# Fitting a helical minibinder to the sheet of fluoroacetyl-CoA thioesterase

A beta-sheet surface poses a mixed chemical problem: small nonpolar patches lie among polar and charged side chains, and a binder must cover the former while accommodating the latter. The target here is bacterial fluoroacetyl-CoA thioesterase, and the binder is an 88-residue helical miniprotein. All structures and binding effects described are computed, and none has been measured.

Target sequence: MLEKGLTCQSRTVVAADNTAAEMGSGDLPVFATPAMVALMENAAMRAVAAALPAGSTTVGAEMNVTHIKPSGAGAEITATAVLAEVEGRKLTFNVGARDAEGMIGEGVHIRYIVDREKFMSKVK

Starting binder: SNFLEDVLEMTIYIALRAMREGNDKRARDIIRLLFDRGVTEKQLLKSLKKARKEEKRNGLLSPDVKKAVKELRPFIKRAFKKLRKEAQ

Predicted complex (target, then binder):
Amino acid sequence: MLEKGLTCQSRTVVAADNTAAEMGSGDLPVFATPAMVALMENAAMRAVAAALPAGSTTVGAEMNVTHIKPSGAGAEITATAVLAEVEGRKLTFNVGARDAEGMIGEGVHIRYIVDREKFMSKVK
Amino acid sequence: SNFLEDVLEMTIYIALRAMREGNDKRARDIIRLLFDRGVTEKQLLKSLKKARKEEKRNGLLSPDVKKAVKELRPFIKRAFKKLRKEAQ
């Protein structure tokens, strides 16, 4: 069920709303690093979602990645996440992203399993 | 590329960075994860070849990256040899 090797992919296309210029993370019209990070997080979240106890979800805590190649408007981006370790509530993922020409980023992502209601009760 | 190819490529890039940073344990751990899921030495070595070609085509094959690619091939072979032995 919740075990090493759970995996998922998420995809997007580089468009105005996810470029560095539009998001404010840079001033060039290339795929934003925070957009790549968000896509990787989405893949990791989805990789484990079906294996969680009822009423539980995961929240992101750490992202240690490199963004090694730019992608221009119209590029299709695919993020891949693989669950590498389970330590109680702590989930460690290996993450990567690519475009049609190859890898654009890779690294490690940490998520924690939380009870939805308990977590939200402590917000605000 | 297909799903498995994307996972193998990701693994190669993570392993390359780990080796450049002197973190052999991380490189072994990610290879073990693939081994436990039935990935063969041949499949991973094929992905390394693809990654090298991609790095070269993109002008990213610096001396440091070249060294890491050269070292990763025998590293993968040693890791799979050890893992096969443990599985006996």
């Amino acid at each position: 069920m919740l075990e090493k090797g759970l995996t998922c992919q998420s995809r997007t296309v580089v468009a105005a709303d996810n470029t560095a210029a539009e998001m404010g993370s840079g001033d060039l019209p290339v795929f934003a690093t925070p957009a790549m990070v968000a896509l990787m997080e989405n893949a990791a979240m989805r990789a484990v979602a079906a294996a969680l106890p009822a009423g539980s979800t995961t929240v992101g805590a750490e992202m240690n990645v490199t963004h090694i190649k730019p992608s221009g408007a119209g590029a299709e981006i695919t993020a891949t996440a693989v669950l590498a370790e389970v330590e109680g509530r702590k989930l460690t993922f290996n993450v990567g992203a690519r475009d049609a020409e190859g890898m654009i980023g890779e690294g490690v992502h940490i998520r924690y399993i939380v009870d939805r209601e308990k977590f939200m009760s402590k917000v605000k | 590329s297909n799903f498995l190819e994307d996972v193998l490529e990701m693994t190669i890039y993570i392993a390359l960075r780990a080796m450049r940073e002197g973190n052999d344990k991380r490189a072994r751990d990610i290879i073990r994860l693939l081994f436990d899921r039935g990935v063969t030495e041949k499949q991973l070595l094929k992905s390394l070849k693809k990654a090298r070609k991609e790095e070269k085509r993109n002008g990213l094959l610096s001396p440091d990256v070249k060294k890491a690619v050269k070292e990763l091939r025998p590293f993968i072979k040693r890791a799979f040899k050890k893992l096969r032995k443990e599985a006996q």

In the starting model, binder helix 1 lies across the target's strands, with Met10 on target Thr80, Val82, Asn94, Val95 and Gly96. Its Asp6 and Glu9 pair with target Arg98, and its Arg17 with target Glu106. Helices 2 and 3 touch the margins. Each variant is built on, and compared with, the best design so far, called the working design.

## Helix 1 and the flanking helix 3

E9W/E54R ranks far worse than the starting design. Binder Glu9 forms a salt bridge with target Arg98 and rests on Met103, while tryptophan keeps only the Met103 contact. At binder position 54, both side chains merely graze the region around target Glu101. Removing two acids and adding a base may suit the neighborhood of Arg98 poorly, though the swaps cannot be judged separately.

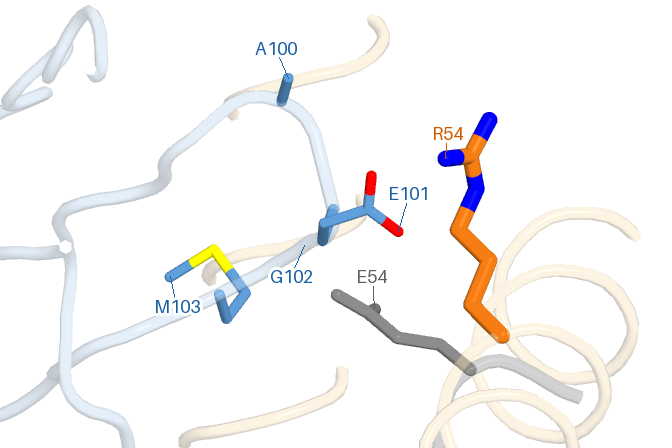
E54R beside target Ala100, Glu101, Gly102 and Met103, with the old side chain in gray, the new one in orange and target residues in blue. Throughout, dashed lines are the polar contacts of just the one model drawn; the text follows the consensus of the predictions, so the two can differ.

F3Y/E54D is predicted to be tolerated, with no real change in rank. Like Phe3, binder Tyr3 lies against target Thr7, Cys8 and Gln9, and it adds hydrogen bonds to Thr7 and to the backbone of Thr7 and Cys8. Binder Asp54 keeps its charge and stays marginal. The new bonds may only repay the cost of displacing water, and the starting design stays.

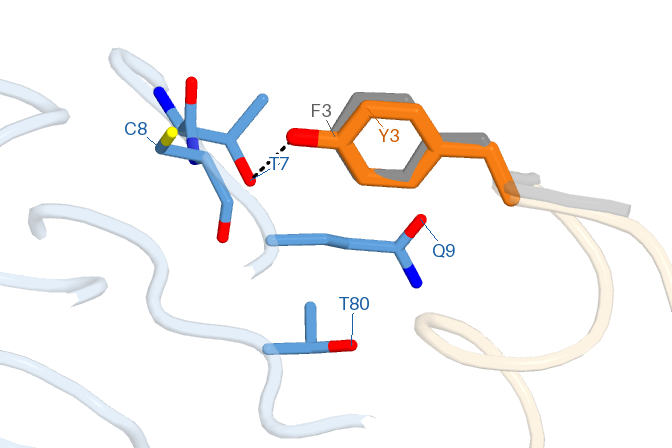
F3Y with target Thr7, Cys8, Gln9 and Thr80.

E9T/M10V is predicted to destabilize the complex severely. Binder Thr9 retains target Met103 but loses the Arg98 salt bridge. Binder Val10 keeps most of methionine's partners but no longer reaches target Val82, and binder Tyr13 loses target Ile68. A short, branched side chain plausibly covers this patch less well, and both new residues are less suited to a helix.

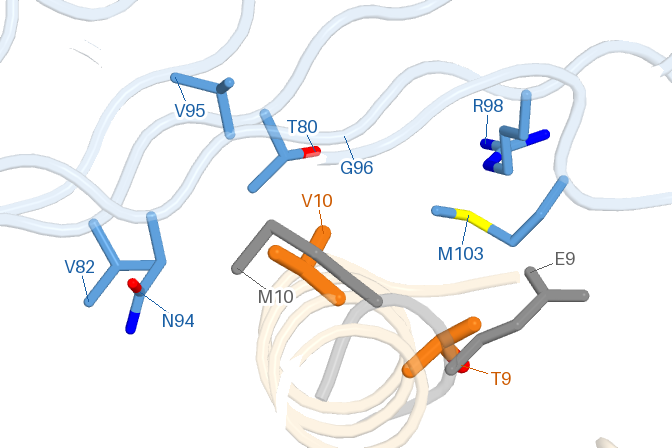
M10V and E9T with target Thr80, Val82, Asn94, Val95, Gly96, Arg98 and Met103.

V7I/K53E ranks better and becomes the working design. Binder Ile7 sits on target Val82, as valine does, with an extra carbon to bury, and binder Met10 now also reaches target Met103. Binder position 53 has no lasting target contact with either charge. Fuller nonpolar packing is a reasonable explanation, but an indirect effect of Glu53 is possible too.

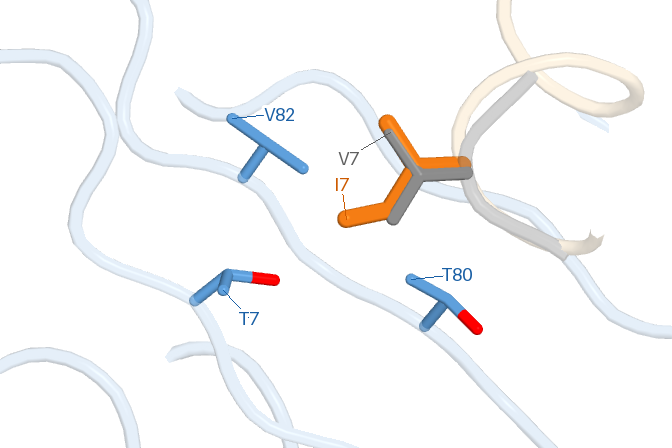
V7I with target Thr7, Thr80 and Val82.

With I14R/R17Y, the rank falls far below the working design. Before the swaps, binder Ile14 lies on target Asn94 and Glu106, and binder Arg17 touches Thr66 and forms a salt bridge with Glu106. The variant cannot be placed reliably, so its contacts are unknown. Tyrosine cannot supply that ion pair, and arginine may fit poorly in the space isoleucine fills.

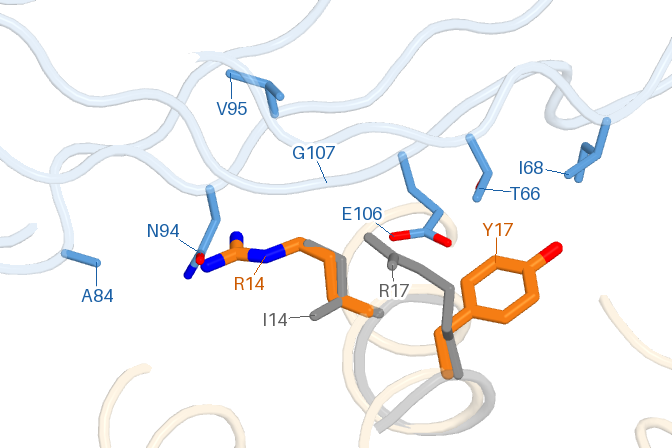
I14R and R17Y laid onto the earlier design's pose, near target Thr66, Asn94 and Glu106.

## Around target Arg98 and Met103

D6N/K50G is predicted to be highly damaging. Binder Asp6 hydrogen-bonds to target Gln9 and pairs with Arg98, whereas asparagine, similar in size but neutral, only brushes them. Gly50 removes a binder lysine whose like charge lies close to Arg98. Any relief is apparently outweighed by the lost aspartate interactions, by glycine loosening helix 3, or by both.

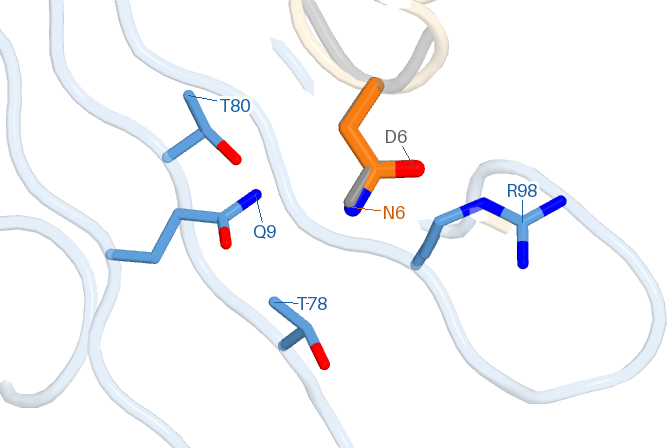
D6N with target Gln9, Thr78, Thr80 and Arg98.

E9K/Y13L also ranks far worse. Binder Lys9 still touches target Met103, but puts a positive charge where an acid paired with Arg98. Binder Leu13 keeps target Met103 and Glu106 while losing the tyrosine's reach to Ile68, and binder Met10 slips off Met103. Charge reversal and thinner packing could both contribute.

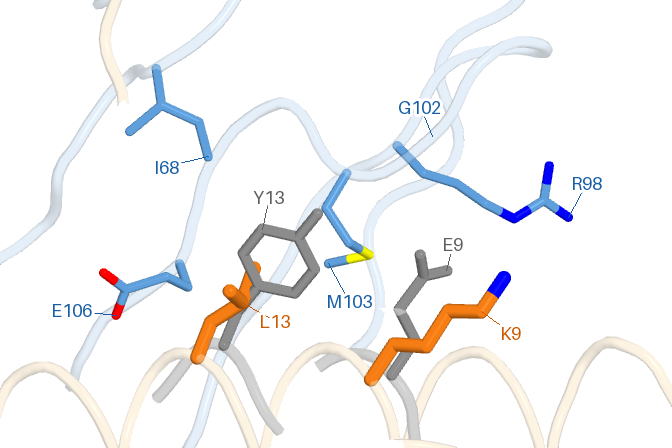
Y13L and E9K with target Ile68, Arg98, Gly102, Met103 and Glu106.

E9S/E55M is predicted to be advantageous, and both swaps enter the working design. Binder Ser9 gives up the Arg98 salt bridge and keeps target Met103, while position 55 has no persistent contact before or after. The gains appear elsewhere: binder Glu54 settles on target Gly102 and hydrogen-bonds to the Met103 backbone, binder Leu60 meets target Ile68, and binder Lys50 no longer sits close to Arg98. Helix 3 seems to seat better. The Glu9 salt bridge is thus dispensable here, so its loss alone is an incomplete explanation for the earlier setbacks.

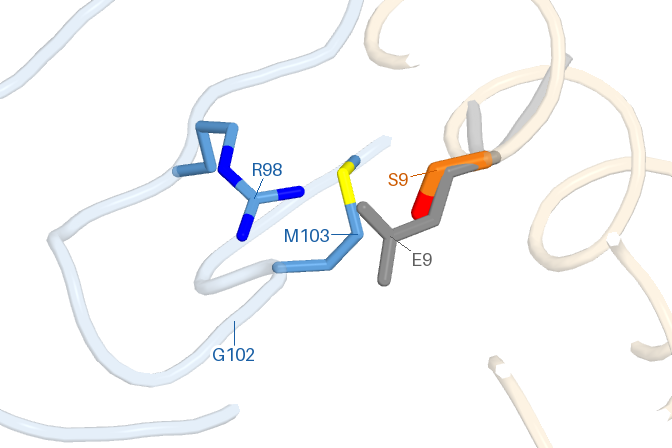
E9S with target Arg98, Gly102 and Met103.

## Target Asn94, Val82 and their neighbors

For D6S/I14V/R26E/L33R, the prediction is a strongly destabilized complex. Binder Ser6 holds the hydrogen bond to target Gln9 but loses the Arg98 salt bridge. Binder Val14 only skims target Asn94 and Glu106, and Glu26 drops the arginine's hydrogen bond to Asn94. Binder Arg33 keeps target Ala84, loses Lys4 and gains a salt bridge with Glu85. That new pair evidently cannot offset the combined losses.

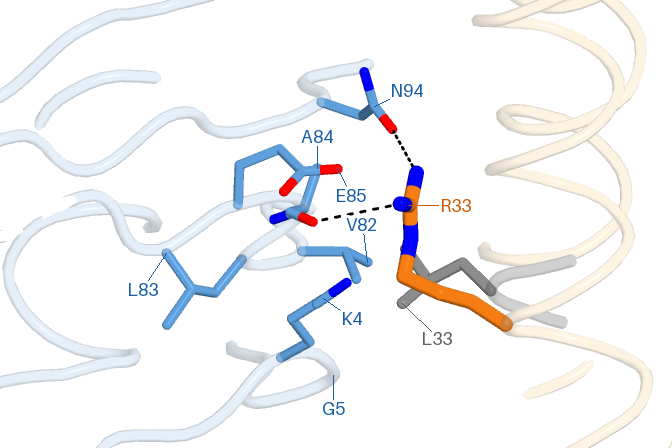
L33R with target Lys4, Gly5, Ala84 and Glu85.

N2S/S9E/T11H/A51S ranks better and is carried forward as the working design. Binder Thr11 has no stable target contact, but His11 lies on target Val82 and Asn94 and hydrogen-bonds to the latter. Its polar ring suits a spot where a nonpolar side chain adjoins an amide. Restored Glu9 regains the Arg98 salt bridge, while binder positions 2 and 51 remain without regular target partners. His11 and Glu9 are the likeliest contributors, though neither is tested alone.

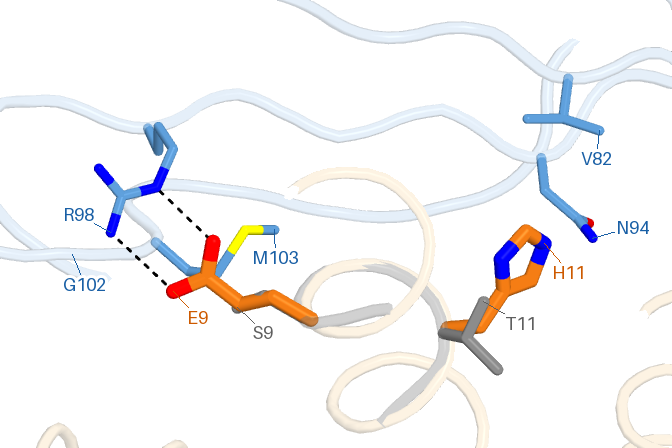
S9E and T11H with target Val82, Asn94, Arg98, Gly102 and Met103.

I7R/M10Y/R17F/E54N proves very damaging in the prediction. No dependable binding geometry emerges. The swaps disturb binder Ile7 on target Val82, Met10 on the central patch, the Arg17 pair with target Glu106, and Glu54, which by now also forms a salt bridge with target Arg98. Added charge and bulk on the nonpolar patch, along with the removal of flanking ion pairs, offer several possible causes.

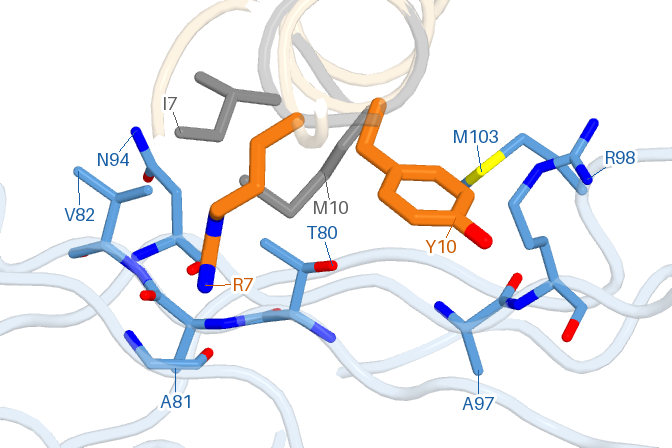
M10Y and I7R laid onto the earlier design's pose, near target Thr80, Val82, Asn94 and Met103.

## The rim and the central strands

F3N/R26K leaves the rank essentially unchanged and is not adopted. Binder Asn3 touches only target Gln9, giving up Thr7 and Cys8, but binder Ile7 picks up Thr7. Binder Lys26 preserves the hydrogen bond to target Asn94. Position 3 therefore seems not to need a ring, and either basic side chain appears to serve at 26.

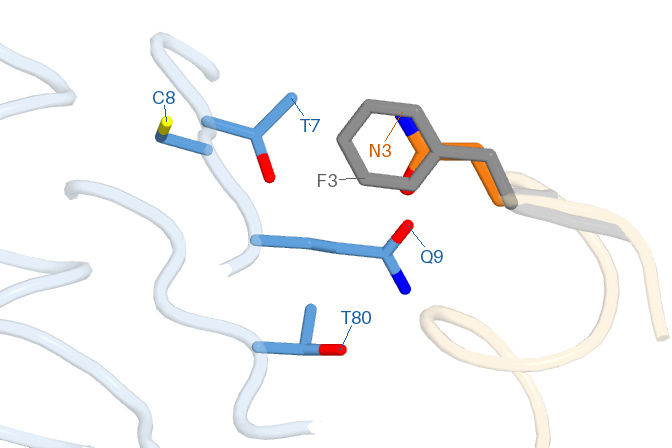
F3N with target Thr7, Cys8, Gln9 and Thr80.

E9F/R26E/L33I/L60R is predicted to destabilize the complex. Binder Phe9 rests on target Arg98 and Met103 without a salt bridge, and Glu26 again loses the bond to target Asn94. Binder Ile33 keeps target Ala84, while Arg60 trades packing on target Ile68 for a hydrogen bond to its backbone. Binder Met10 also loses Met103. Several modest losses may add up, with Ile33 changing the contacts least.

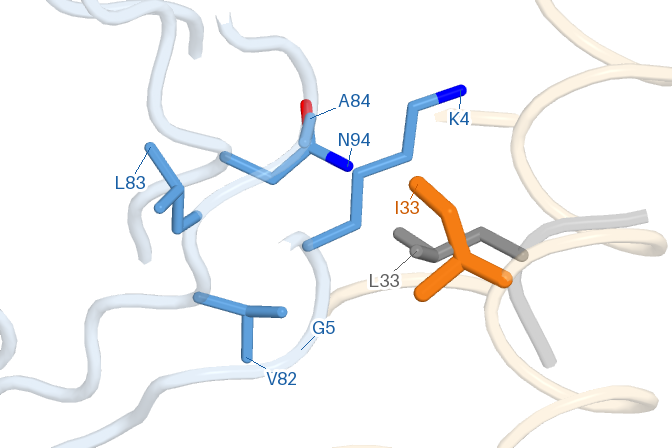
L33I with target Lys4, Val82, Leu83 and Ala84.

F3A/I7V/H11F/E21Q ranks worse than the working design. Binder Ala3 scarcely reaches target Gln9, and Val7 keeps target Val82 with a smaller side chain. Binder Phe11 covers target Val82 and Asn94 but cannot make histidine's hydrogen bond. Position 21 stays clear of the target, and binder Leu33 and Arg37 lose target Ala84 and Gly5. The result fits a benefit from Ile7 and His11 without isolating either.

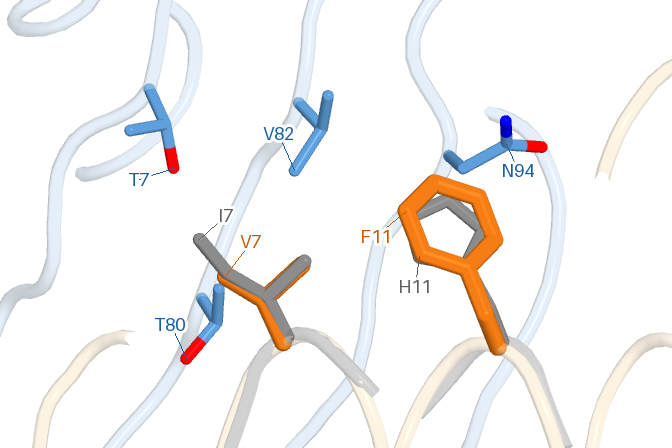
H11F and I7V with target Thr7, Thr80, Val82 and Asn94.

R17P/L33I/E54R/N58V is predicted to be damaging. Binder Pro17 loses target Thr66 and the Glu106 salt bridge, and may distort helix 1. Binder Arg54 forfeits the glutamate's bonds to target Arg98 and the Met103 backbone, and the binder's Glu9 salt bridge disappears as well. Binder Val58 keeps target Lys69 but loses the bond to the Glu101 backbone, while Ile33 still touches Ala84. The lost polar interactions are the probable cause.

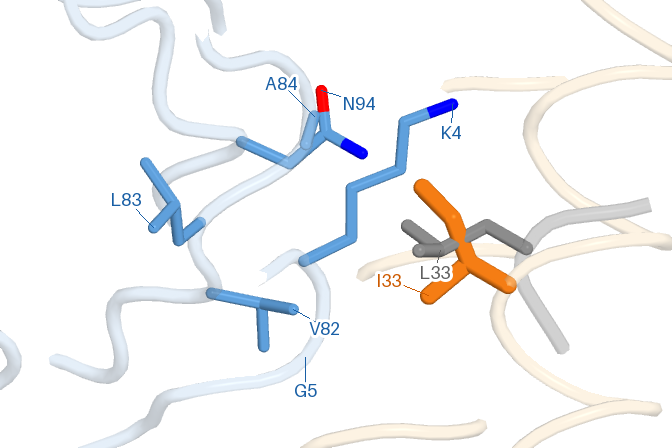
L33I with target Gly5, Val82, Leu83, Ala84 and Asn94.

E9Q/M10N/H11Y/Y13L ranks far worse. The model finds no trustworthy placement, so only the former contacts are known: binder Glu9 with target Arg98, Met10 with the central patch, His11 with Val82 and Asn94, and Tyr13 with Ile68 and Met103. A short polar asparagine seems an especially poor substitute for methionine here, but the other swaps may share responsibility.

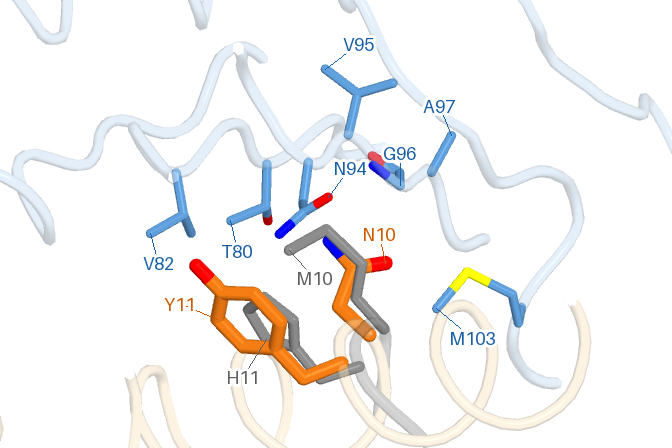
M10N and H11Y with target Thr80, Val82, Asn94, Val95, Gly96 and Met103.

## The assembled interface

The best design overall carries N2S/V7I/T11H/A51S/K53E/E55M, with position 9 back at glutamate. It ranks far better than the start, and its interface is predicted with confidence.

Final binder: SSFLEDILEMHIYIALRAMREGNDKRARDIIRLLFDRGVTEKQLLKSLKKSREEMKRNGLLSPDVKKAVKELRPFIKRAFKKLRKEAQ

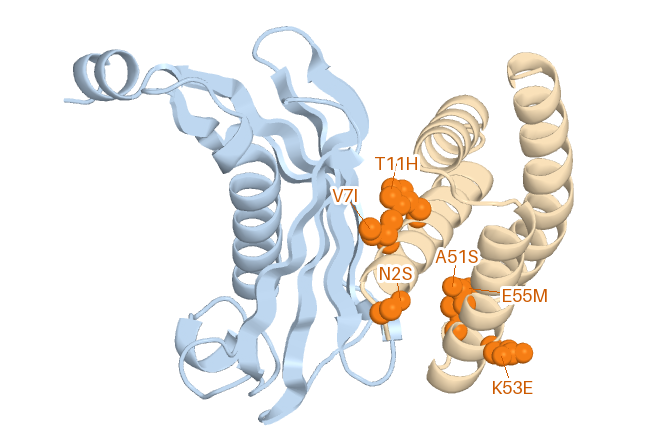
The whole final complex, with the target in pale blue, the binder in pale orange and side chains that differ from the start as orange spheres.

## What the predictions favor

Because the swaps come in groups, these preferences are inferences. Helix 1 carries the interface. The predictions favor a long, flexible, nonpolar Met10 across the target's central strands, Ile7 on target Val82, and Ile14 against Asn94 and Glu106. They also favor a ring that can hydrogen-bond to target Asn94 at binder position 11, and a Tyr13 long enough to span target Ile68 and Met103.

Around this center, charges should complement the target: binder Asp6 and an acid at 54 toward target Arg98, and binder Arg17 toward target Glu106. Glutamate suits binder position 9, although serine also appears in an improved design. Arginine or lysine at 26 can bond to target Asn94, and Leu60 adds packing on target Ile68. Binder position 3 is comparatively permissive, accepting tyrosine or asparagine.

The changes to avoid are those that recur in, or accompany, poorer predictions: positive charge at binder positions 9 or 54, removal of the charge at 6 or 17, an acid at 26, shorter side chains at 13 or 14, and replacement of Met10 by a small, polar or bulky aromatic residue.